The target is a bacterial YueH-like family protein.

Target sequence: MKIKQLCHNSLRMNVYFYQNVDKEVMMIAIPDIYWSVELPIEMSKDEIHEELLMQFFNFYTENEADALARDICELIATN

Starting nanobody, numbered sequentially along the chain: QVQLQESGGGLVQPGGSLRLSCAASGTTFGGYSAGWYRQAPGKERELVASIIFGDSESYAESVEGRFTISRDNVKNTLYLQMNSLKPEDTAMYYCRDFLEGSWGQGTQVTVSS

This is the structural model for those sequences.
């Protein structure tokens, strides 16, 4: 399990990344906003972004959903 | 397009070690997600180790504590260090790039006394 921090609009949130290799899935969780998703572990970055955007449209305006989805995808980008 | 080539397999006794390599060409692993799969005769291919989001590694329960996935971005190579090998680890091992979904050709690991 890996924990990364997200600073968005002055709010610091923990983003949890979990993998279950036996089930071939990953989980992304943000307890501060009571949200999580389970995705196939082999999902590409673009596919993840699209799924996050769809999930966040349920809770936020289009601009807010897009901003949060991009911020999470930057945490998963390479360094 | 990514082309992947595994190497480092072979015949080893129980308790032995092997280090598998997966060299990529055409693009880089780039620090994105990748994994090692294995397929034993008569069984389906299964994921045994993954490294996602550049640096988060995880393992199947059957290999936890014995296998270590790693990569070298300079050499554009994914590794699987396999220690304390058991006969049930006998399989063809494949690497997979999750950015484009590419597979390698496989390298055989045989653990036998």

All structures, and all effects on binding judged from them, were computed rather than measured.

In round 1, Y32→K/Y59→F/F98→L was predicted to bind much more weakly than the starting design, the first baseline. The binder's Y32, in CDR1, had hydrogen-bonded to the backbone of target M43 and K45, while F98, in CDR3, lay against target I41 and E42. Y59 had only grazed the target. The variant could not be placed reliably, so the cause remained open.

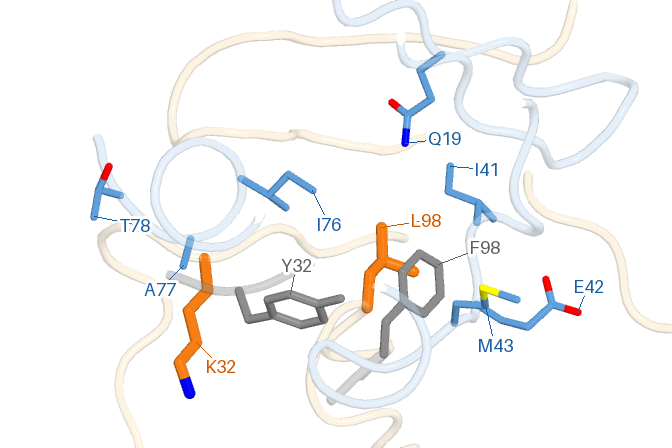
Y32→K and F98→L near target I41, E42, M43 and I76, with old side chains gray, new ones orange and target residues blue. Only one of the repeated predictions is pictured each time, with dashes for its possible hydrogen bonds; the text counts only contacts that most of the models share.

Round 2 tried F53→P/D55→N/L99→F, a far poorer predicted binder. In CDR2, F53 had rested on a hydrophobic patch formed by target F17, M26 and I76, whereas D55 and L99 made only glancing contacts. Proline would cover less of that patch and constrain the loop, although no dependable complex emerged to support this explanation.

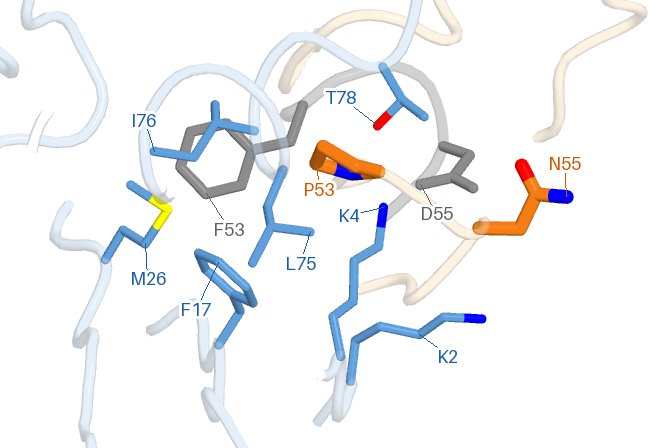
F53→P and D55→N near target K2, K4, F17, M26 and I76.

With F29→N/D55→S/S56→T in round 3, predicted binding was weaker. The binder's S56 had hydrogen-bonded to target Q19 through both backbone and side chain, while F29 had no consistent contact. Threonine keeps a hydroxyl, and with the variant's position on the target uncertain, the contacts offered no clear explanation.

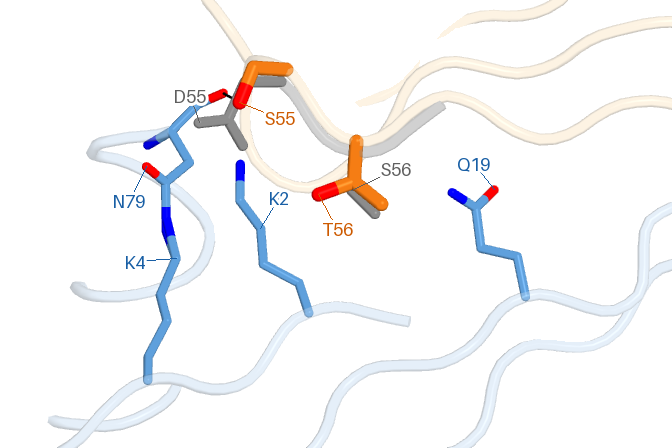
S56→T and D55→S near target K2, K4 and Q19.

In round 4, F53→Y/S56→G/R96→Y was predicted to be strongly deleterious. It added a hydroxyl to the ring on the target's hydrophobic patch, removed a side chain bonded to target Q19, and took away the positive charge beside target E42. Any of these could have mattered, and the modelled complex was too uncertain to separate them.

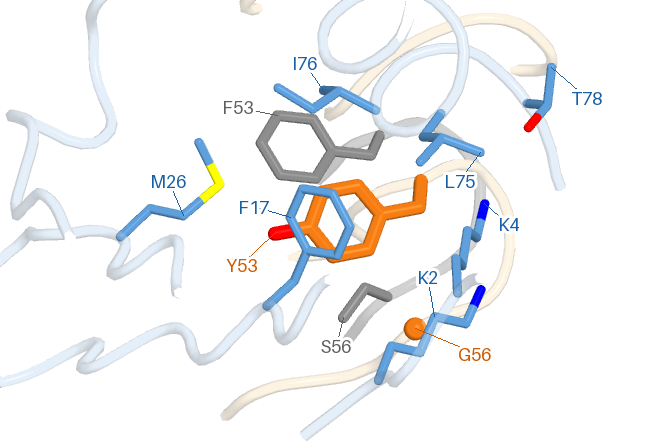
F53→Y and S56→G near target K2, F17, M26 and I76.

Round 5 tested Y32→Q/S50→E/S58→R, which was predicted to destabilize the complex greatly. The binder's S50 had hydrogen-bonded to target Q19, with S58 against the same residue. Long charged side chains may have crowded this spot, but the Y32 ring was also gone, and no trustworthy binding arrangement was found.

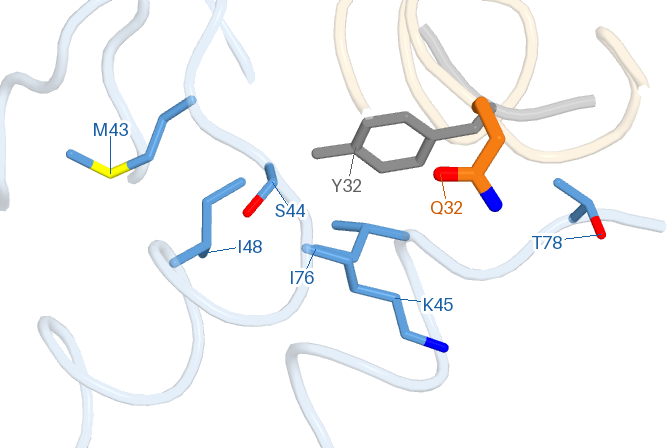
Y32→Q near target M43, S44 and K45, with the variant laid onto the earlier design's pose.

In round 6, S56→D was predicted to bind more tightly. This CDR2 residue kept its backbone hydrogen bond to target Q19 and traded the side-chain bond for contact with target K2. A negative charge plausibly suits the neighborhood of that lysine, although no salt bridge was seen. The variant became the baseline.

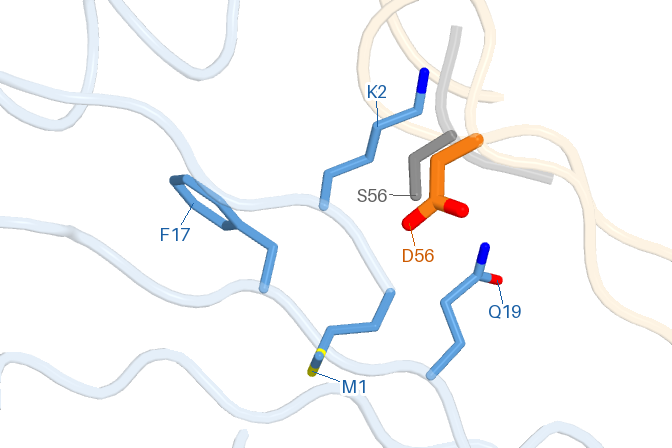
S56→D near target M1, K2, F17 and Q19.

The round 7 mutation, Y32→S, gave a poorer predicted binder. Tyrosine had bonded to the backbone of target M43 and K45 and touched S44, K45 and I76, but serine merely brushed target N79. The binder's F53 also left target M26 and met K2 and K4. In this background, the large side chain apparently helped seat the binder.

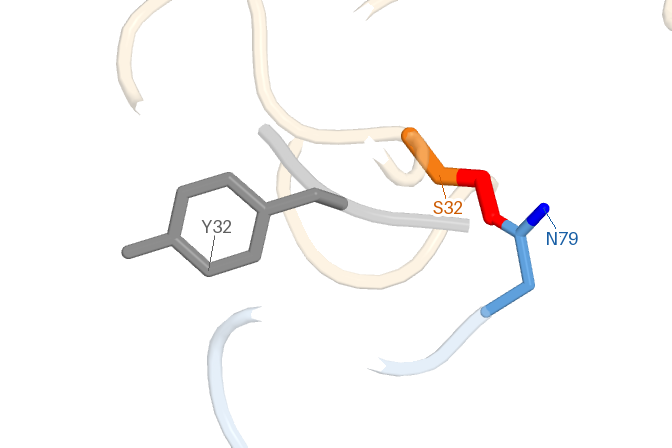
Y32→S near target N79, with the old binder laid onto the new pose.

In round 8, A34→L made predicted binding much weaker. Neither side chain at this CDR1 position made lasting contact with the target, yet the nearby Y32 lost its hydrogen bonds to the backbone of target M43 and K45. The extra bulk probably acted indirectly, by disturbing how the binder's loops sat.

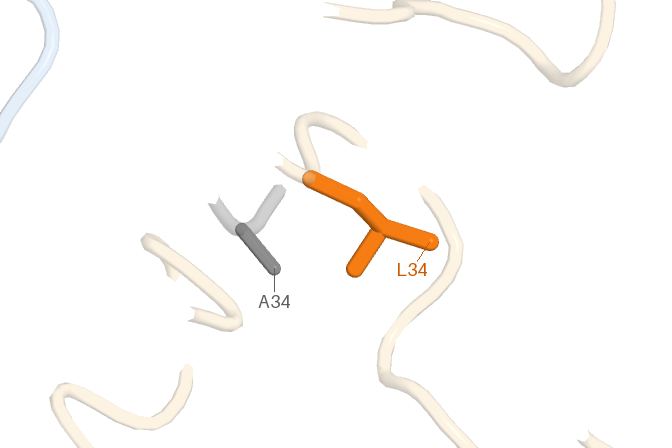
A34→L, with no target residue close enough to be drawn.

Round 9 brought I52→T/F53→D/L99→K, predicted to be highly deleterious. The binder's I52 had lain against target Q19 and I41, and F53 against F17, M26 and I76, while L99 was peripheral. Polar replacements would be expected to suit these largely nonpolar surfaces badly, though the variant yielded no credible complex to inspect.

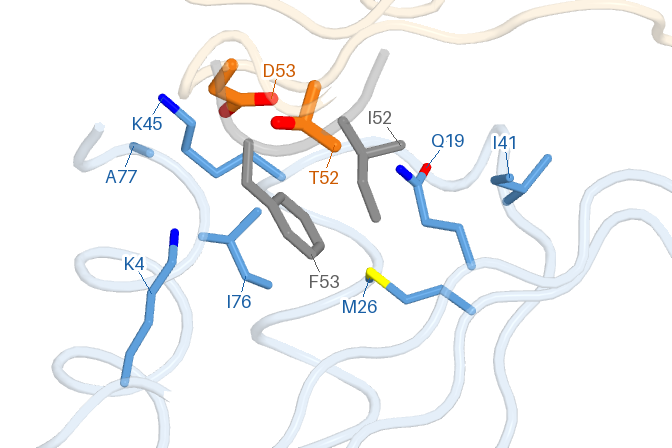
F53→D and I52→T near target Q19, M26, I41 and I76.

In round 10, I52→L/S58→G/F98→I was predicted to stabilize the complex. L52 kept the contacts with target Q19 and I41, G58 only skimmed Q19, and I98 held I41 but released E42. Elsewhere, the binder's Y32 gave up its bonds to target M43 and K45 and moved onto T78, while F53 gained target K2 and Y18. This reseating may explain the gain, which could not be assigned to one mutation. All three joined D56 in the baseline.

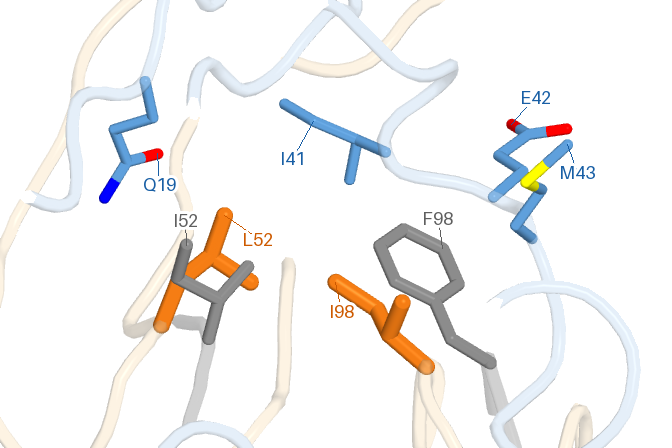
I52→L and F98→I near target Q19, I41, E42 and M43.

For G31→A/Y32→L/F53→D in round 11, predicted binding was far weaker. A31 stayed peripheral, L32 reached target F17 and I76, and D53 formed a salt bridge with target K4. However, position 53 no longer covered target F17, Y18 and M26, and D56 lost its bonds to target Q19. The new charge pairing apparently could not make up for these losses.

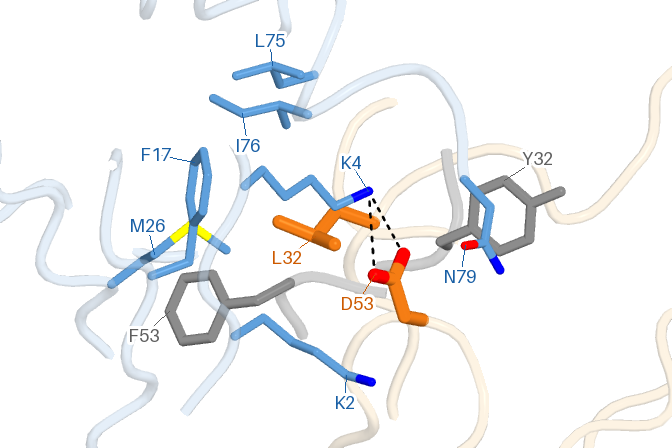
F53→D and Y32→L near target K2, K4, F17 and M26, with the old binder laid onto the new pose.

In round 12, G31→D/I98→V/L99→I was predicted to bind much more weakly. D31, like the glycine, hardly met the target. In CDR3, the shorter V98 loosened its hold on target I41, and I99 lay on target K45, away from the helical I76 and A77 that leucine had covered. Even conservative swaps seem able to spoil hydrophobic fit.

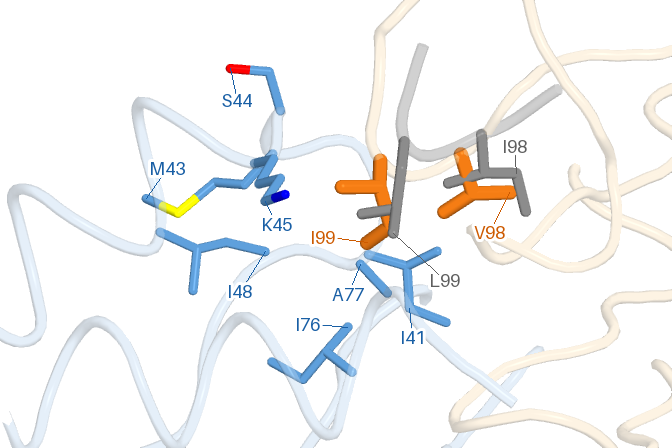
L99→I and I98→V near target I41, K45, I76 and A77.

Round 13 tested G54→L/E57→F/L99→I, a much poorer predicted binder. L54 added contacts with target K2, K4 and F17, but its neighbor F53 lost K2, and the framework residue L47 lost target I41. F57 remained marginal, and I99 again left target I76 and A77. The new leucine may have displaced existing contacts in making its own.

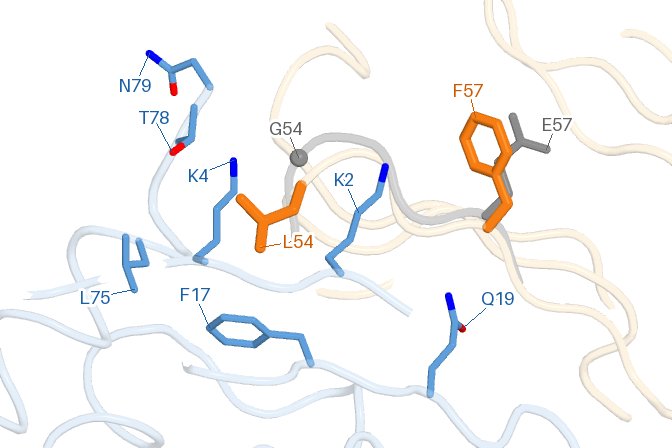
G54→L and E57→F near target K2, K4, F17 and Q19.

In round 14, Y32→D/L52→I/I98→F was predicted to destabilize the complex severely. The two reversions made their earlier contacts, I52 with target Q19 and I41, and F98 with target I41 and E42. D32 lost the tyrosine's contacts with target T78 and N79, and F53 slipped off target K2 and Y18. The reversions may have undone the reseating of round 10, though the aspartate could also have contributed.

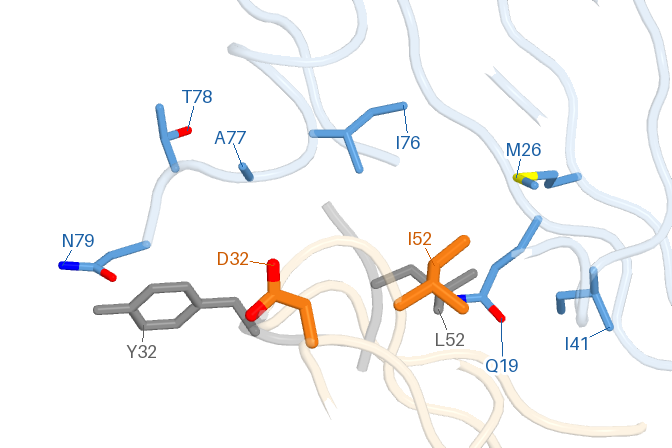
Y32→D and L52→I near target Q19, I41, T78 and N79.

Round 15 introduced S50→L/D55→F/E57→Q, and predicted binding was weaker. L50 touched target Q19 and I41 but could not keep the serine's hydrogen bond to Q19. F55 reached target F17, Y18 and M26 at the cost of a salt bridge with K2, while Q57 remained marginal. The binder shifted, and L47 lost its backbone bond to target E24. Added hydrophobic contact was seemingly a poor trade for these polar anchors.

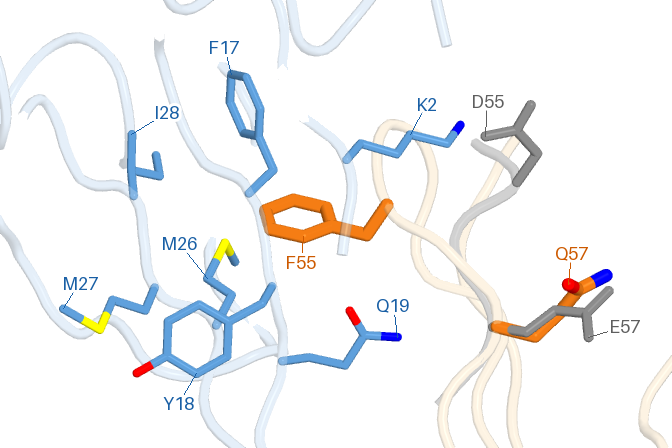
D55→F and E57→Q near target K2, F17, Y18, Q19 and M26, with the old binder laid onto the new pose.

In round 16, G31→E/G58→K/L99→V was predicted to be strongly deleterious. K58 leaned on target Q19, but neither E31 nor V99 kept a stable contact, so the leucine's grip on target I76 and A77 was gone. The binder moved, with L52 leaving target I41. Valine may have been too short, or lysine too bulky.

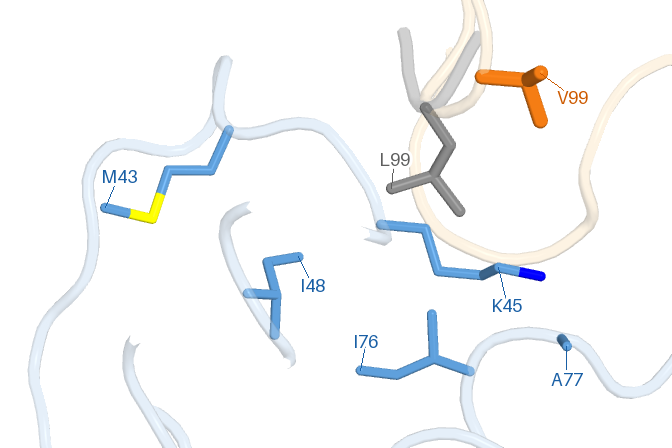
L99→V near target K45, I48, I76 and A77.

The round 17 variant, G30→L/Y32→S/S33→N, was a better predicted binder. Its new CDR1 residues touched the target only lightly, L30 at N79, S32 at A77, and N33 at M26 and I76. The main changes were in CDR3, where L99 gained contact and a backbone-to-backbone hydrogen bond with target K45, and I98 reached target E42, although R96 lost its salt bridge to E42.

Y32→S had been predicted to be deleterious in round 7, but by now the tyrosine had already lost its hydrogen bonds to target M43 and K45. Removing it may have let CDR3 settle closer, though no single mutation could be credited. All three were carried into the baseline.

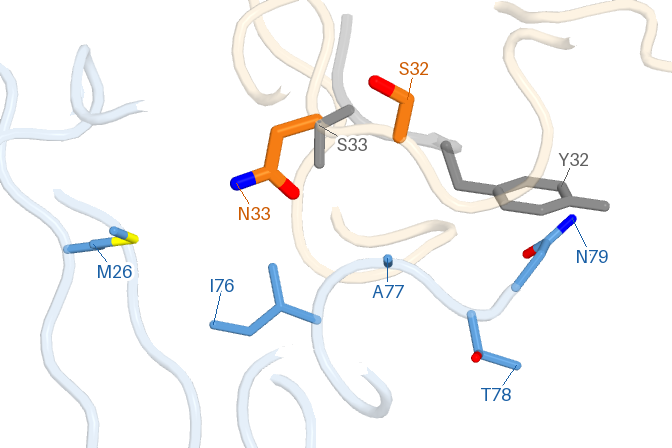
Y32→S and S33→N near target M26, I76, A77, T78 and N79.

In round 18, E57→L was predicted to be neutral. Glutamate and leucine alike only brushed target Q19, so this CDR2 position probably contributed little. The baseline kept E57.

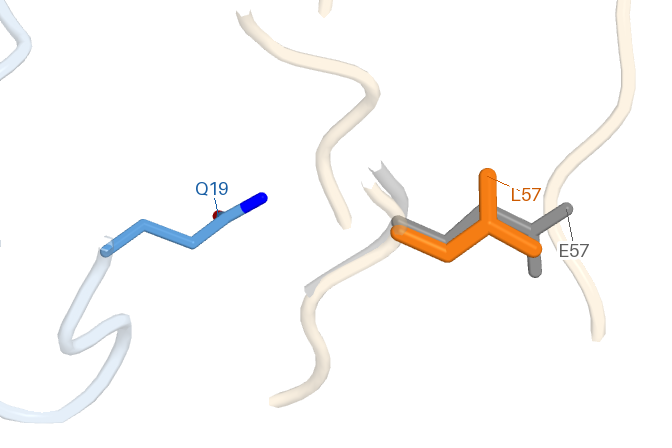
E57→L near target Q19.

In round 19, L52→M/G58→A/L99→R was predicted to bind more weakly. M52 preserved the contacts with target Q19 and I41, and A58 rested against Q19. R99 hydrogen-bonded to the backbone of target I41 and M43 and touched I48, but abandoned the leucine's contacts with K45, I76 and A77. That loss was a plausible cause, though it was not tested alone.

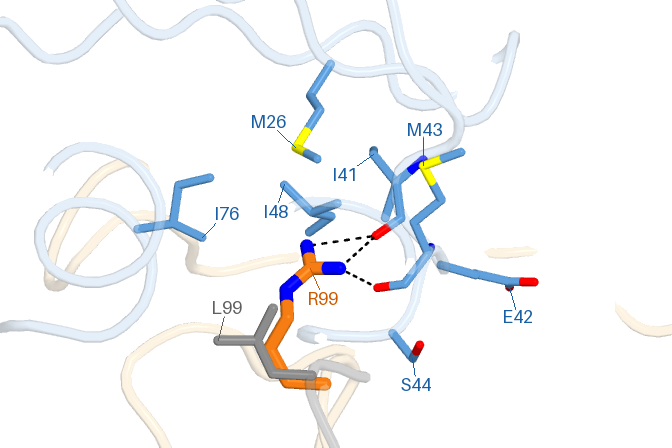
L99→R near target I41, M43, I48 and I76.

The best design overall came from round 17. It carried G30→L/Y32→S/S33→N/I52→L/S56→D/S58→G/F98→I and was predicted, in a confidently modelled complex, to bind far more tightly than the starting nanobody.

Final sequence: QVQLQESGGGLVQPGGSLRLSCAASGTTFLGSNAGWYRQAPGKERELVASILFGDDEGYAESVEGRFTISRDNVKNTLYLQMNSLKPEDTAMYYCRDILEGSWGQGTQVTVSS

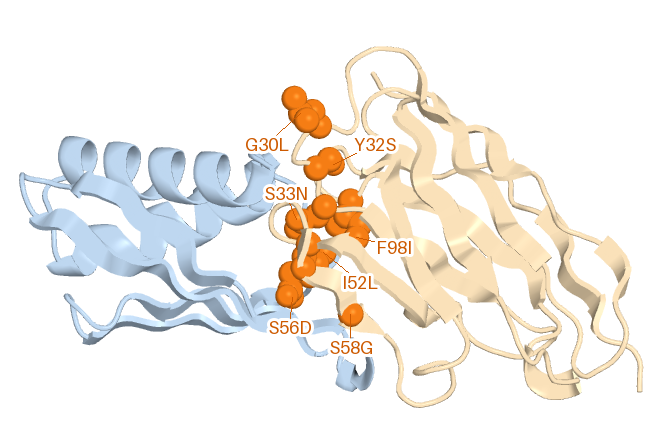
The whole final complex, with the target pale blue, the binder pale orange and side chains that differ from the start as orange spheres.

For this target, the predictions favor hydrophobic side chains of the right shape, flanked by short polar ones. On the binder, phenylalanine at 53 covers the target's strand residues F17, Y18 and M26. L47, L52 and I98 gather around target I41, with L47 also bonding to target E24 through its backbone. Leucine at 99 spans target K45, I76 and A77. Among the polar residues, S50 and D56 hydrogen-bond to target Q19, D56 also reaches target M1, and D55 pairs with target K2.

The predictions also favor a small residue at binder position 34 and probably at 58, allow some freedom at 57, and make the best size at 32 depend on the surrounding design. They argue against replacing F53 or L99, and against trading the polar anchors for hydrophobic bulk, with the caution that those changes were only tested alongside other mutations.